Student: What chemical problem does this site on the fibrinogen C-terminal domain-containing protein from Pteriomorphia pose?

Tutor: It mixes acidic and basic side chains with aromatic patches and exposed loop backbone, so a binder must satisfy charges while covering nonpolar surface. All structures and binding outcomes here are computer predictions, not measurements.

Student: The target is: MENNLHTKFKKENENVTKFLVENFTETLENKLTCFSHSTLISGVDCADILKRCPNTRGKDGVYNIMNVIHKKKAVYCDMTTGNGGWTVIQRRVNGSVDFYRNWTEYKNGFGFADHEYWIGNDMLHSLTALNSQELRVDMERFNGEQAYAVYSSFSVGDEASKYSLQVDGYSGTAE

The starting nanobody, our first reference, is: DVQLQASGGGSVQAGGSLRLSCVASQNVSSFFSVGWYRQVPGSQRERVALIIGRSISYAGSVEGRFTISRDNAKNSIYLQMNNLKPEDSAVYYCRARRFTNYWGQGTQVTVSS

Predicted starting complex, target first:
């Protein structure tokens, strides 16, 4: 009985130690990344970066996002509009990037996060698969009129579904 | 986080010319649209000239007389104003937009007859 009690206690102690080390290490990594004003700041999306690093509010620019499945990817974060934390998935500025692309290019993404780009359908699926996401579209007409659309529910299926689109919950000023 | 500093205003006789400058604190090529608005007291700001993507848009009242340009190396936006008329007198504001609008302080243009 004493050997069985010792073995059980040692296993439970090891699990508590692992939990504390993992949580403490994660907390330290978050604090260290937040002291960087550069591309070292990271999270699973721009909303996560803003939550982990509130000092990024109002500091639009290129940030790195990553998750367990995908490697690091540079994206543009809008930390200003509304509550901030928008991960830009498509951006057009002046037509310098060709959007006439094949399946593989749309799957993987193309362009440059600091200018014109497409984030990639695999990344878009990864960002929208676990939780409902909002989609915002910002527009400007040639006469300078501005409009926007918000969809309260947005997701993209995997490649097997041919990246099927689900959108709902429209609001905004676009027609 | 984005600062715009407009300059180059002043007083000029009708038929004269002025060149307005706007220096941005960030790369001007990163903005979806950049340009100039103007406002007289008691009126709304009105569009003067915009660069939107690759297109340029002018208000009808200034077309043929004003020229907007951008210099990415200097992070600057310019408005060349020729053949100025008294009705061009206003405070001129530069604007840049990525997602939200950023406005300069404004520079006064006064055209005397």
């Amino acid at each position: 009985m004493e050997n069985n009690l010792h073995t059980k206690f040692k296993k439970e102690n090891e699990n508590v130690t692992k939990f504390l080390v993992e949580n403490f290490t994660e907390t330290l990594e978050n604090k260290l990344t937040c002291f960087s004003h550069s591309t070292l700041i990271s999270g699973v999306d721009c909303a996560d970066i803003l939550k982990r690093c509130p000092n990024t509010r109002g500091k639009d620019g290129v940030y790195n996002i990553m998750n367990v499945i995908h490697k690091k990817k540079a994206v543009y974060c809008d930390m200003t509009t509304g509550n901030g934390g928008w991960t830009v998935i498509q951006r057009r500025v002046n037509g310098s990037v060709d959007f006439y692309r094949n399946w593989t290019e749309y799957k993987n993404g193309f362009g440059f996060a600091d200018h014109e780009y497409w984030i990639g359908n695999d990344m878009l699926h990864s960002l929208t698969a676990l939780n409902s996401q909002e989609l915002r579209v910002d527009m400007e007409r040639f006469n300078g009129e501005q409009a926007y659309a918000v969809y309260s529910s947005f997701s993209v299926g995997d490649e097997a579904s041919k990246y099927s689109l689900q959108v709902d919950g429209y609001s905004g000023t676009a027609e | 986080d984005v600062q715009l500093q407009a300059s180059g205003g002043g007083s000029v006789q009708a038929g004269g010319s002025l060149r307005l400058s706007c220096v941005a604190s960030q790369n001007v090529s990163s903005f979806f649209s950049v340009g100039w608005y103007r406002q007289v007291p008691g009126s709304q700001r009105e569009r003067v000239a915009l660069i939107i993507g690759r297109s340029i848009s002018y208000a009808g009242s200034v077309e043929g007389r004003f020229t907007i340009s951008r210099d990415n190396a200097k992070n600057s936006i310019y408005l060349q104003m020729n053949n100025l008329k008294p009705e061009d007198s206003a405070v001129y504001y530069c604007r840049a937009r990525r997602f939200t609008n950023y406005w300069g302080q404004g520079t006064q243009v006064t055209v005397s007859s």

Numbering is sequential along each chain. Would ordering Arg98→Phe with Phe99→Tyr give me a better binder? In CDR3, Arg98 hydrogen-bonds to target Tyr76 and lies against Arg91, while Phe99 rests on Tyr76, Asp78 and Val88.

Tutor: No, a worse one is predicted, with no reliable pose. Losing arginine's hydrogen bond or burying a new hydroxyl could be responsible.

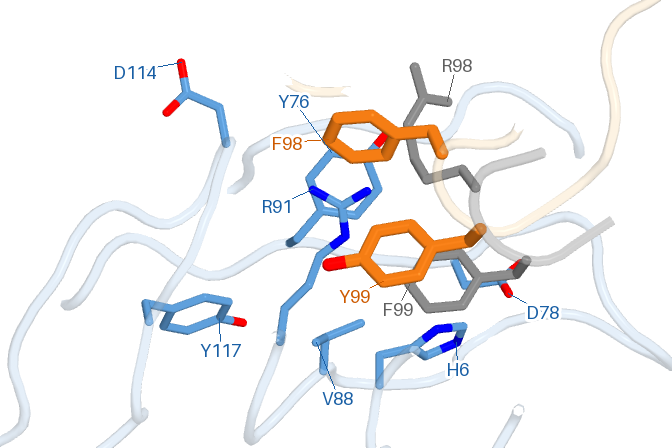
Arg98→Phe and Phe99→Tyr near target Tyr76, Val88 and Arg91, with old side chains gray, new ones orange and target residues blue. Each close-up shows one of several predicted models, with close polar atoms joined by dashes; the text follows the consensus of the predictions, so the two can differ.

Student: How does Phe32→Leu with Gly53→Asn look? Phe32 in CDR1 contacts target Val93 and Glu140; Gly53 in CDR2 grazes Val93 and Asn94.

Tutor: Poor; predicted binding deteriorates. The mutant finds no settled position, so contacts cannot explain why.

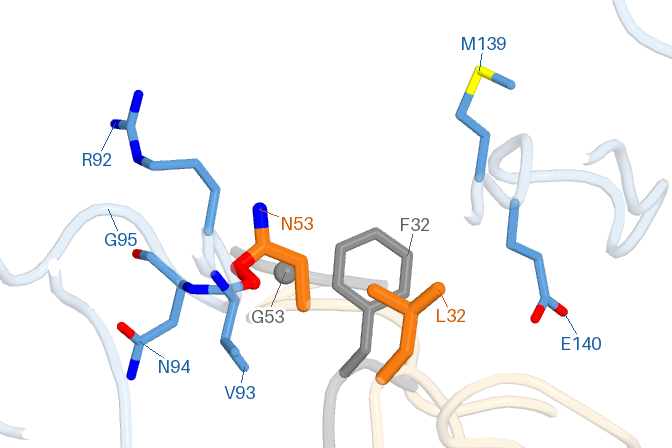
Phe32→Leu and Gly53→Asn near target Val93, Asn94 and Glu140.

Student: Binder Ser33 hydrogen-bonds to target Glu140. Does Ser33→Arg, with Arg98→Gly at the Tyr76 contact, make a weaker binder?

Tutor: Yes, predicted weaker, with uncertain placement. Arginine complements glutamate, but binder Arg95 and Arg97 already form salt bridges there, so another may crowd them. Glycine also gives up Arg98's side-chain contacts.

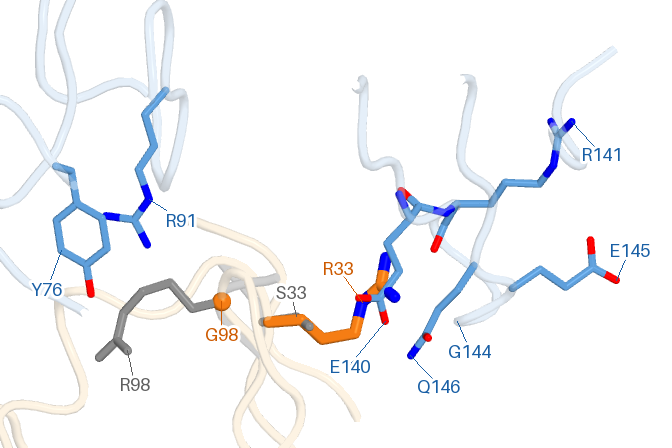
Ser33→Arg and Arg98→Gly laid onto the reference pose, near target Tyr76, Arg91 and Glu140.

Student: Does Ser33→Arg with Arg54→His leave binding intact? Arg54 in CDR2 leans on target Asn94.

Tutor: No, it impairs modelled binding and leaves no dependable pose. Arg33 is the common suspect, though histidine may contribute.

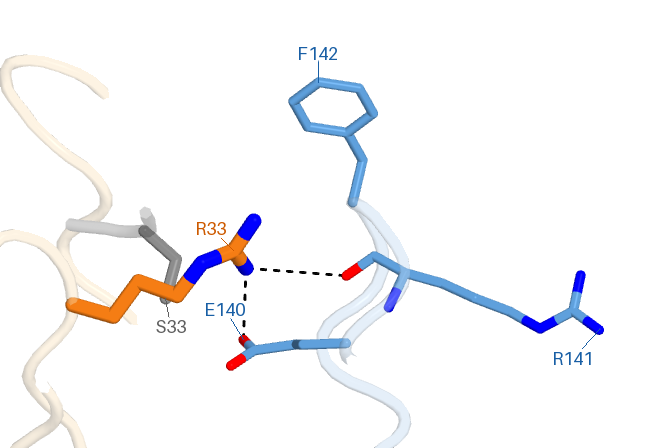
Ser33→Arg near target Glu140 and Phe142.

Student: Would Ser33→Arg with Arg54→Gly, removing the side chain beside target Asn94, give me a better binder?

Tutor: No, a worse one by prediction, again without convincing docking. Failure with different partners suggests arginine fits badly at 33, although it is never tried alone.

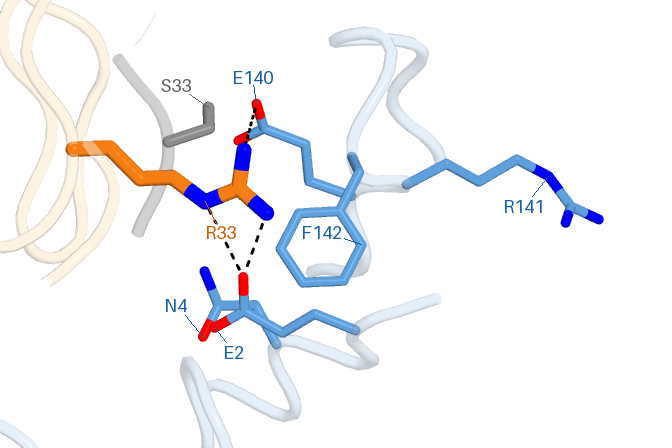
Ser33→Arg beside target Glu140, Arg141 and Phe142.

Student: How does Ser33→Ala with Leu50→Pro look? Leu50 in CDR2 skims target Glu140 and Gly144.

Tutor: Poor; computed binding falls and the pose is unresolved. Alanine lacks the hydroxyl that bonds to Glu140, and proline may distort the binder's strand.

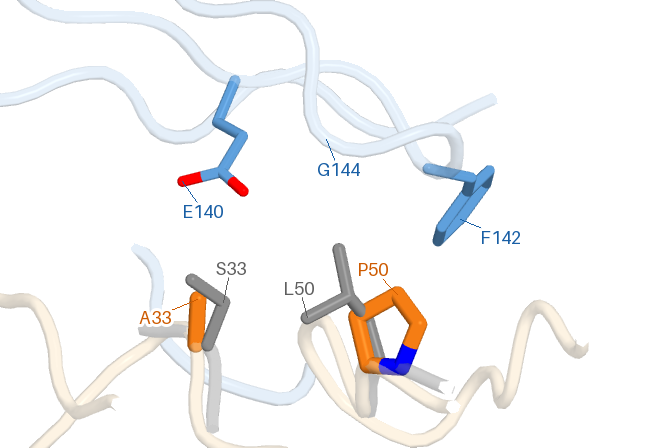
Ser33→Ala and Leu50→Pro near target Glu140 and Gly144.

Student: Does Phe32→Ala, removing the ring against target Val93 and Glu140, weaken the binder?

Tutor: No, it is predicted stronger and becomes the reference. Ala32 only brushes target Arg91, Arg92 and Val93. Less bulk may let neighbouring residues settle better.

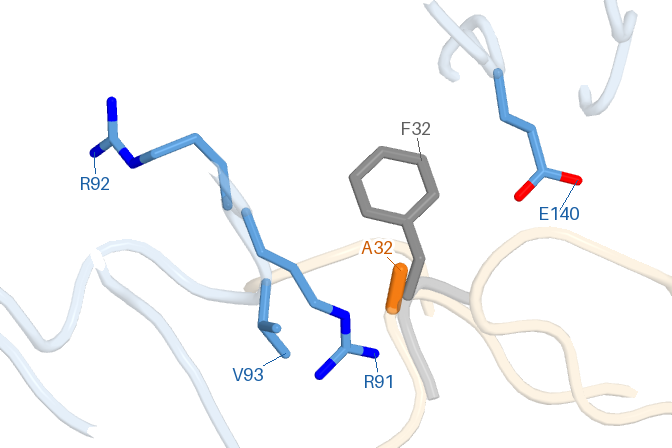
Phe32→Ala near target Arg91, Val93 and Glu140.

Student: Phe31 in CDR1 has only slight contact with target Arg91 and Val93. Does Phe31→Met leave binding intact?

Tutor: Yes, essentially untouched in the prediction, so the reference stays. Methionine keeps the same light contacts, suggesting this side chain contributes little.

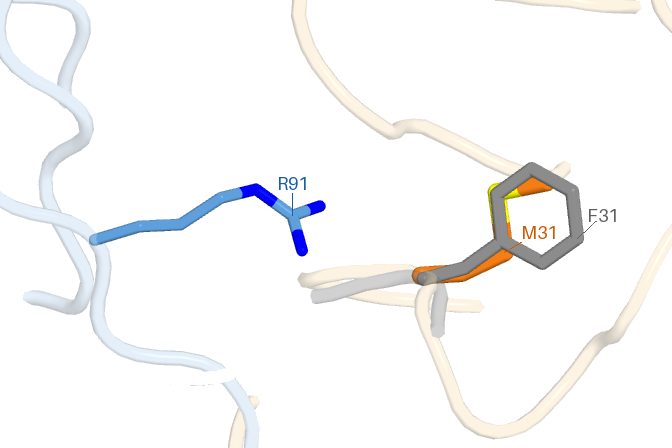
Phe31→Met near target Arg91.

Student: Would Leu50→Trp with Phe99→Trp give me a better binder? Leu50 grazes target Glu140 and Gly144; Phe99 now nestles among Tyr76, Asp78, Val88, Arg91 and Asp138.

Tutor: No, a worse one is expected, with no credible pose. Phe99's niche may be too tight for larger side chains, but Trp50 could equally be responsible.

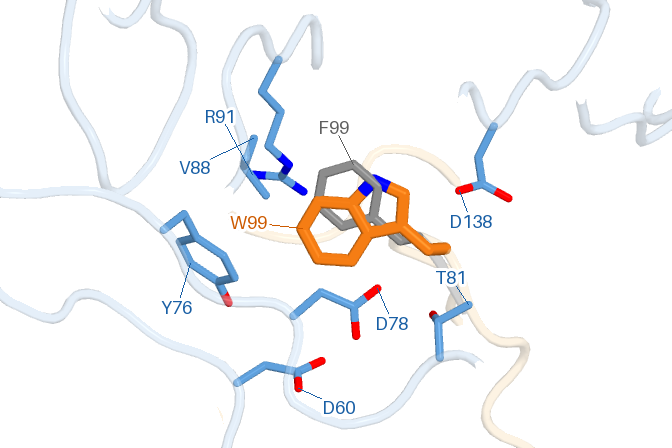
Phe99→Trp among target Tyr76, Asp78, Val88 and Arg91.

Student: How does Ser30→Tyr with Arg98→His look? Ser30's backbone in CDR1 hydrogen-bonds to target Arg91, and Arg98 bonds to Tyr76.

Tutor: Very poor; predicted binding drops sharply and placement is uncertain. Histidine may not reproduce arginine's reach, or tyrosine may crowd the backbone bond.

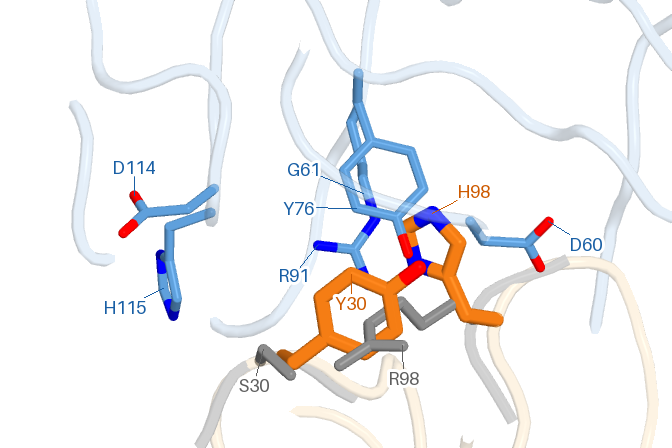
Ser30→Tyr and Arg98→His laid onto the reference pose, near target Tyr76 and Arg91.

Student: In CDR3, Arg95 forms a salt bridge with target Glu140 and Thr100 rests on Thr81. Does Arg95→Gln with Thr100→Arg weaken the binder?

Tutor: Yes, it is predicted far weaker, with no stable placement. Neutral glutamine cannot keep the salt bridge, a plausible cause, though Arg100's bulk may also hurt.

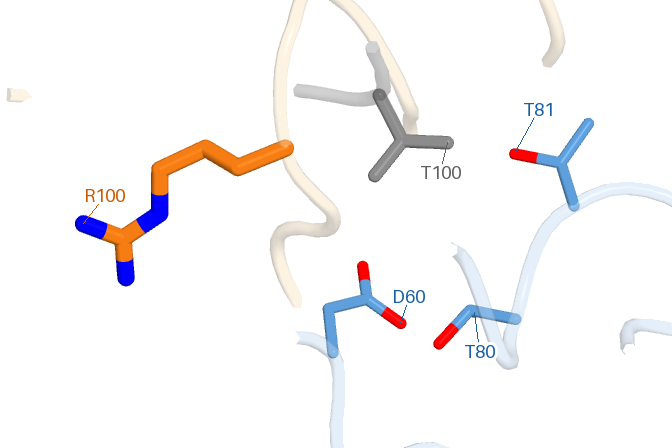
Thr100→Arg near target Asp60, Thr80 and Thr81.

Student: Does Arg54→Ser with Ser55→Asn leave binding intact? Arg54 now hydrogen-bonds to target Asn94's backbone, and Ser55 lies on Phe142.

Tutor: Yes, modelled binding is about the same, so the reference stays. Ser54 has no steady partner, while Asn55 still meets Phe142. Arg54's bond seems dispensable, which further implicates Arg33 in the earlier mutants.

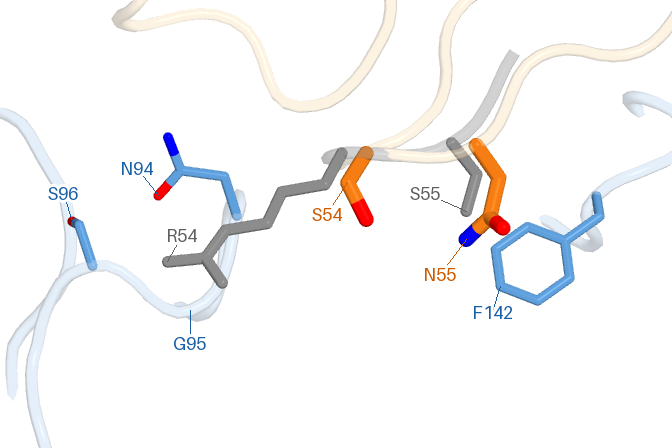
Arg54→Ser and Ser55→Asn near target Asn94 and Phe142.

Student: Would Ser29→Gln with Ser33→Asn give me a better binder? Ser29's backbone in CDR1 bonds to target His115, and Ser33 to Glu140.

Tutor: No, a far worse one is predicted, without a trustworthy pose. Asparagine can donate hydrogen bonds, but perhaps not with serine's geometry. Gln29's share is unknown.

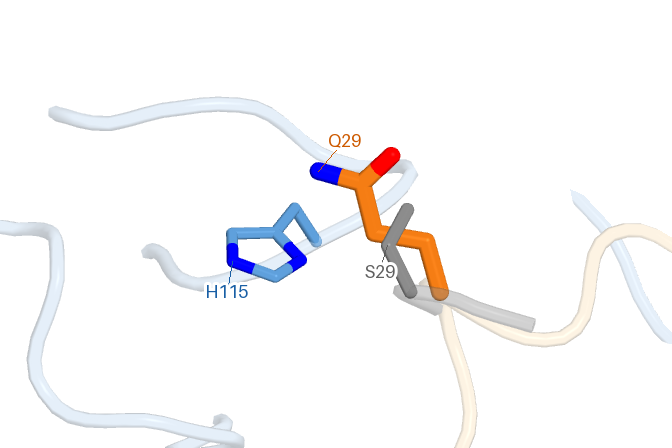
Ser29→Gln beside target His115.

Student: How does Ser30→Asp with Ala32→Leu look? Ser30's backbone holds target Arg91, and Ala32 brushes Arg91, Arg92 and Val93.

Tutor: Very poor; computed binding deteriorates greatly and docking is inconclusive. Leucine restores bulk at 32, and aspartate might be repelled by target Asp114 despite the nearby arginine.

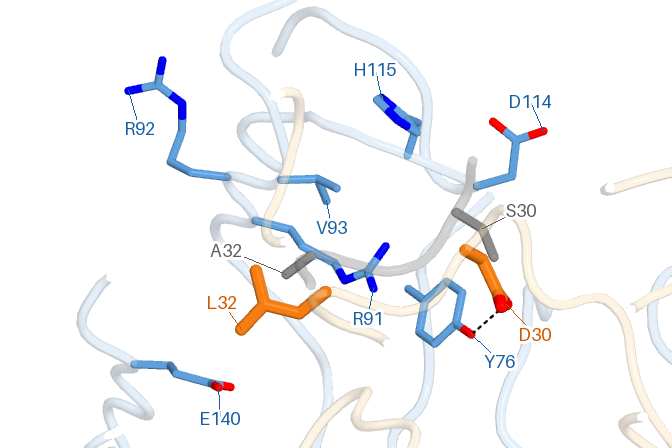
Ser30→Asp and Ala32→Leu near target Arg91, Val93 and Asp114.

Student: Does Phe31→Met with Gly53→Phe weaken the binder? Phe31 grazes target Arg91 and Val93; Gly53 grazes Val93 and Asn94.

Tutor: No, it is predicted stronger, and both mutations enter the reference. Phe53 covers the target loop from Arg92 to Gly95, while Met31 stays peripheral. Since Met31 alone is neutral, the ring's added packing probably supplies the gain. Binder Arg98 also trades packing against Arg91 for a salt bridge with Asp60, while Arg54 loses its Asn94 bond and nears the like-charged Arg92.

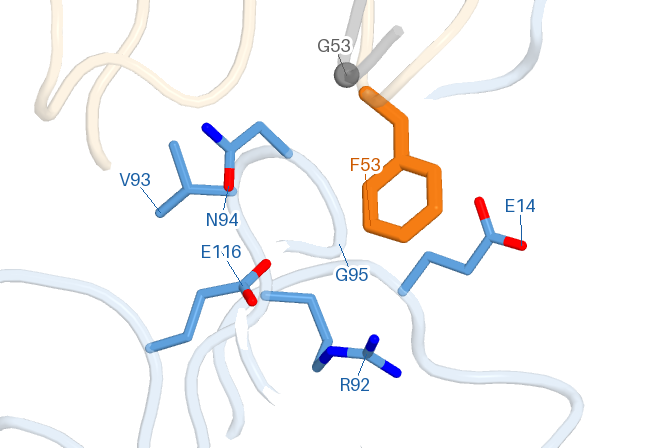
Gly53→Phe beside target Arg92, Val93, Asn94 and Gly95.

Student: Does Ser29→Tyr with Ser30→Thr leave binding intact? The serines' backbones bond to target His115 and Arg91, respectively.

Tutor: Yes, and it improves predicted binding, so both join the reference. The backbone bonds survive, and Tyr29 now lies against His115. Binder Arg98 gains a backbone bond to Arg91, while Arg97 loses packing on Glu140 but keeps its salt bridge. Aromatic contact with histidine may explain the gain, though neither mutation is isolated.

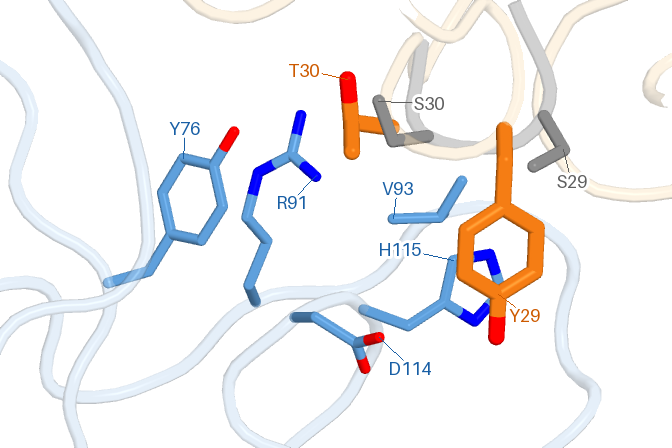
Ser29→Tyr and Ser30→Thr near target Arg91 and His115.

Student: Would Ala32→Val with Arg97→Asn give me a better binder? Ala32 skims target Arg91 to Val93. Arg97 in CDR3 pairs with Glu140, bonds to Met139's backbone and lies against Gln146.

Tutor: No, a far worse one is predicted, with no reliable pose, so the reference stays. Short, neutral asparagine probably cannot maintain that network, and branched valine may crowd position 32.

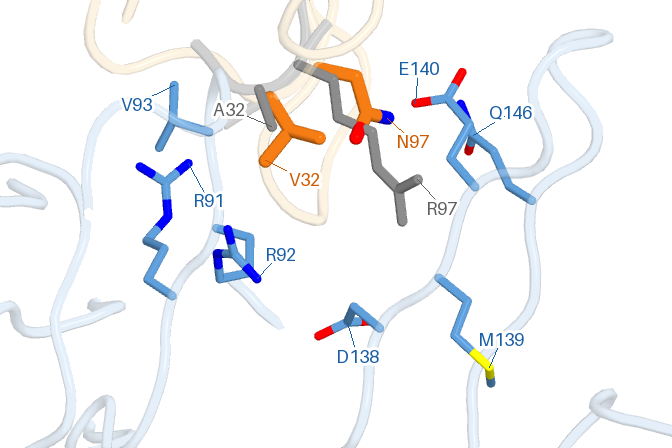
Ala32→Val and Arg97→Asn laid onto the reference pose, near target Val93, Met139, Glu140 and Gln146.

Student: Which design is best overall?

Tutor: The one carrying Ser29→Tyr, Ser30→Thr, Phe31→Met, Phe32→Ala and Gly53→Phe. It is predicted to bind far better than the start, with moderate confidence in its interface.

Its sequence is: DVQLQASGGGSVQAGGSLRLSCVASQNVYTMASVGWYRQVPGSQRERVALIIFRSISYAGSVEGRFTISRDNAKNSIYLQMNNLKPEDSAVYYCRARRFTNYWGQGTQVTVSS

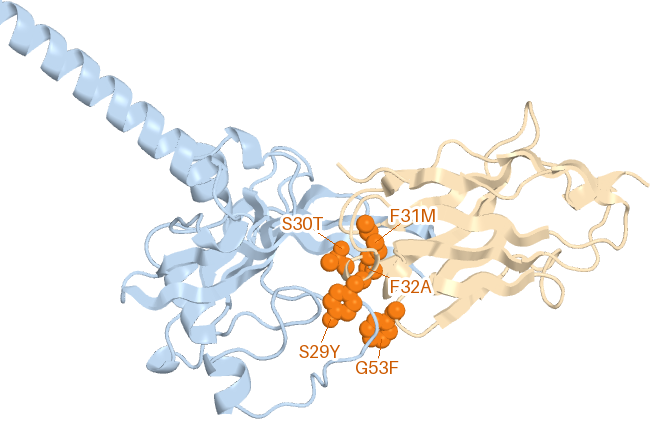
The final complex, with target pale blue, binder pale orange and side chains that differ from the start as orange spheres.

Student: What does this target want from a binder?

Tutor: The predictions favor surrounding target Glu140 with a small hydroxyl at binder position 33 and arginines at 95 and 97. They favor Arg98 reaching target Asp60 and Tyr76, and Phe99 in the niche by Tyr76 and Val88. Aromatic rings suit position 53, over the target's Arg92 to Gly95 loop, and apparently 29, against His115. Position 30 does best small and neutral, its backbone bonded to target Arg91, and 32 as alanine. Positions 31, 54 and 55 tolerate some change.

They argue against bulk at 32, replacing Ser33, removing the CDR3 arginines, enlarging Phe99, and proline or tryptophan at 50. These warnings rest mostly on paired mutations, so blame for any single one is an inference.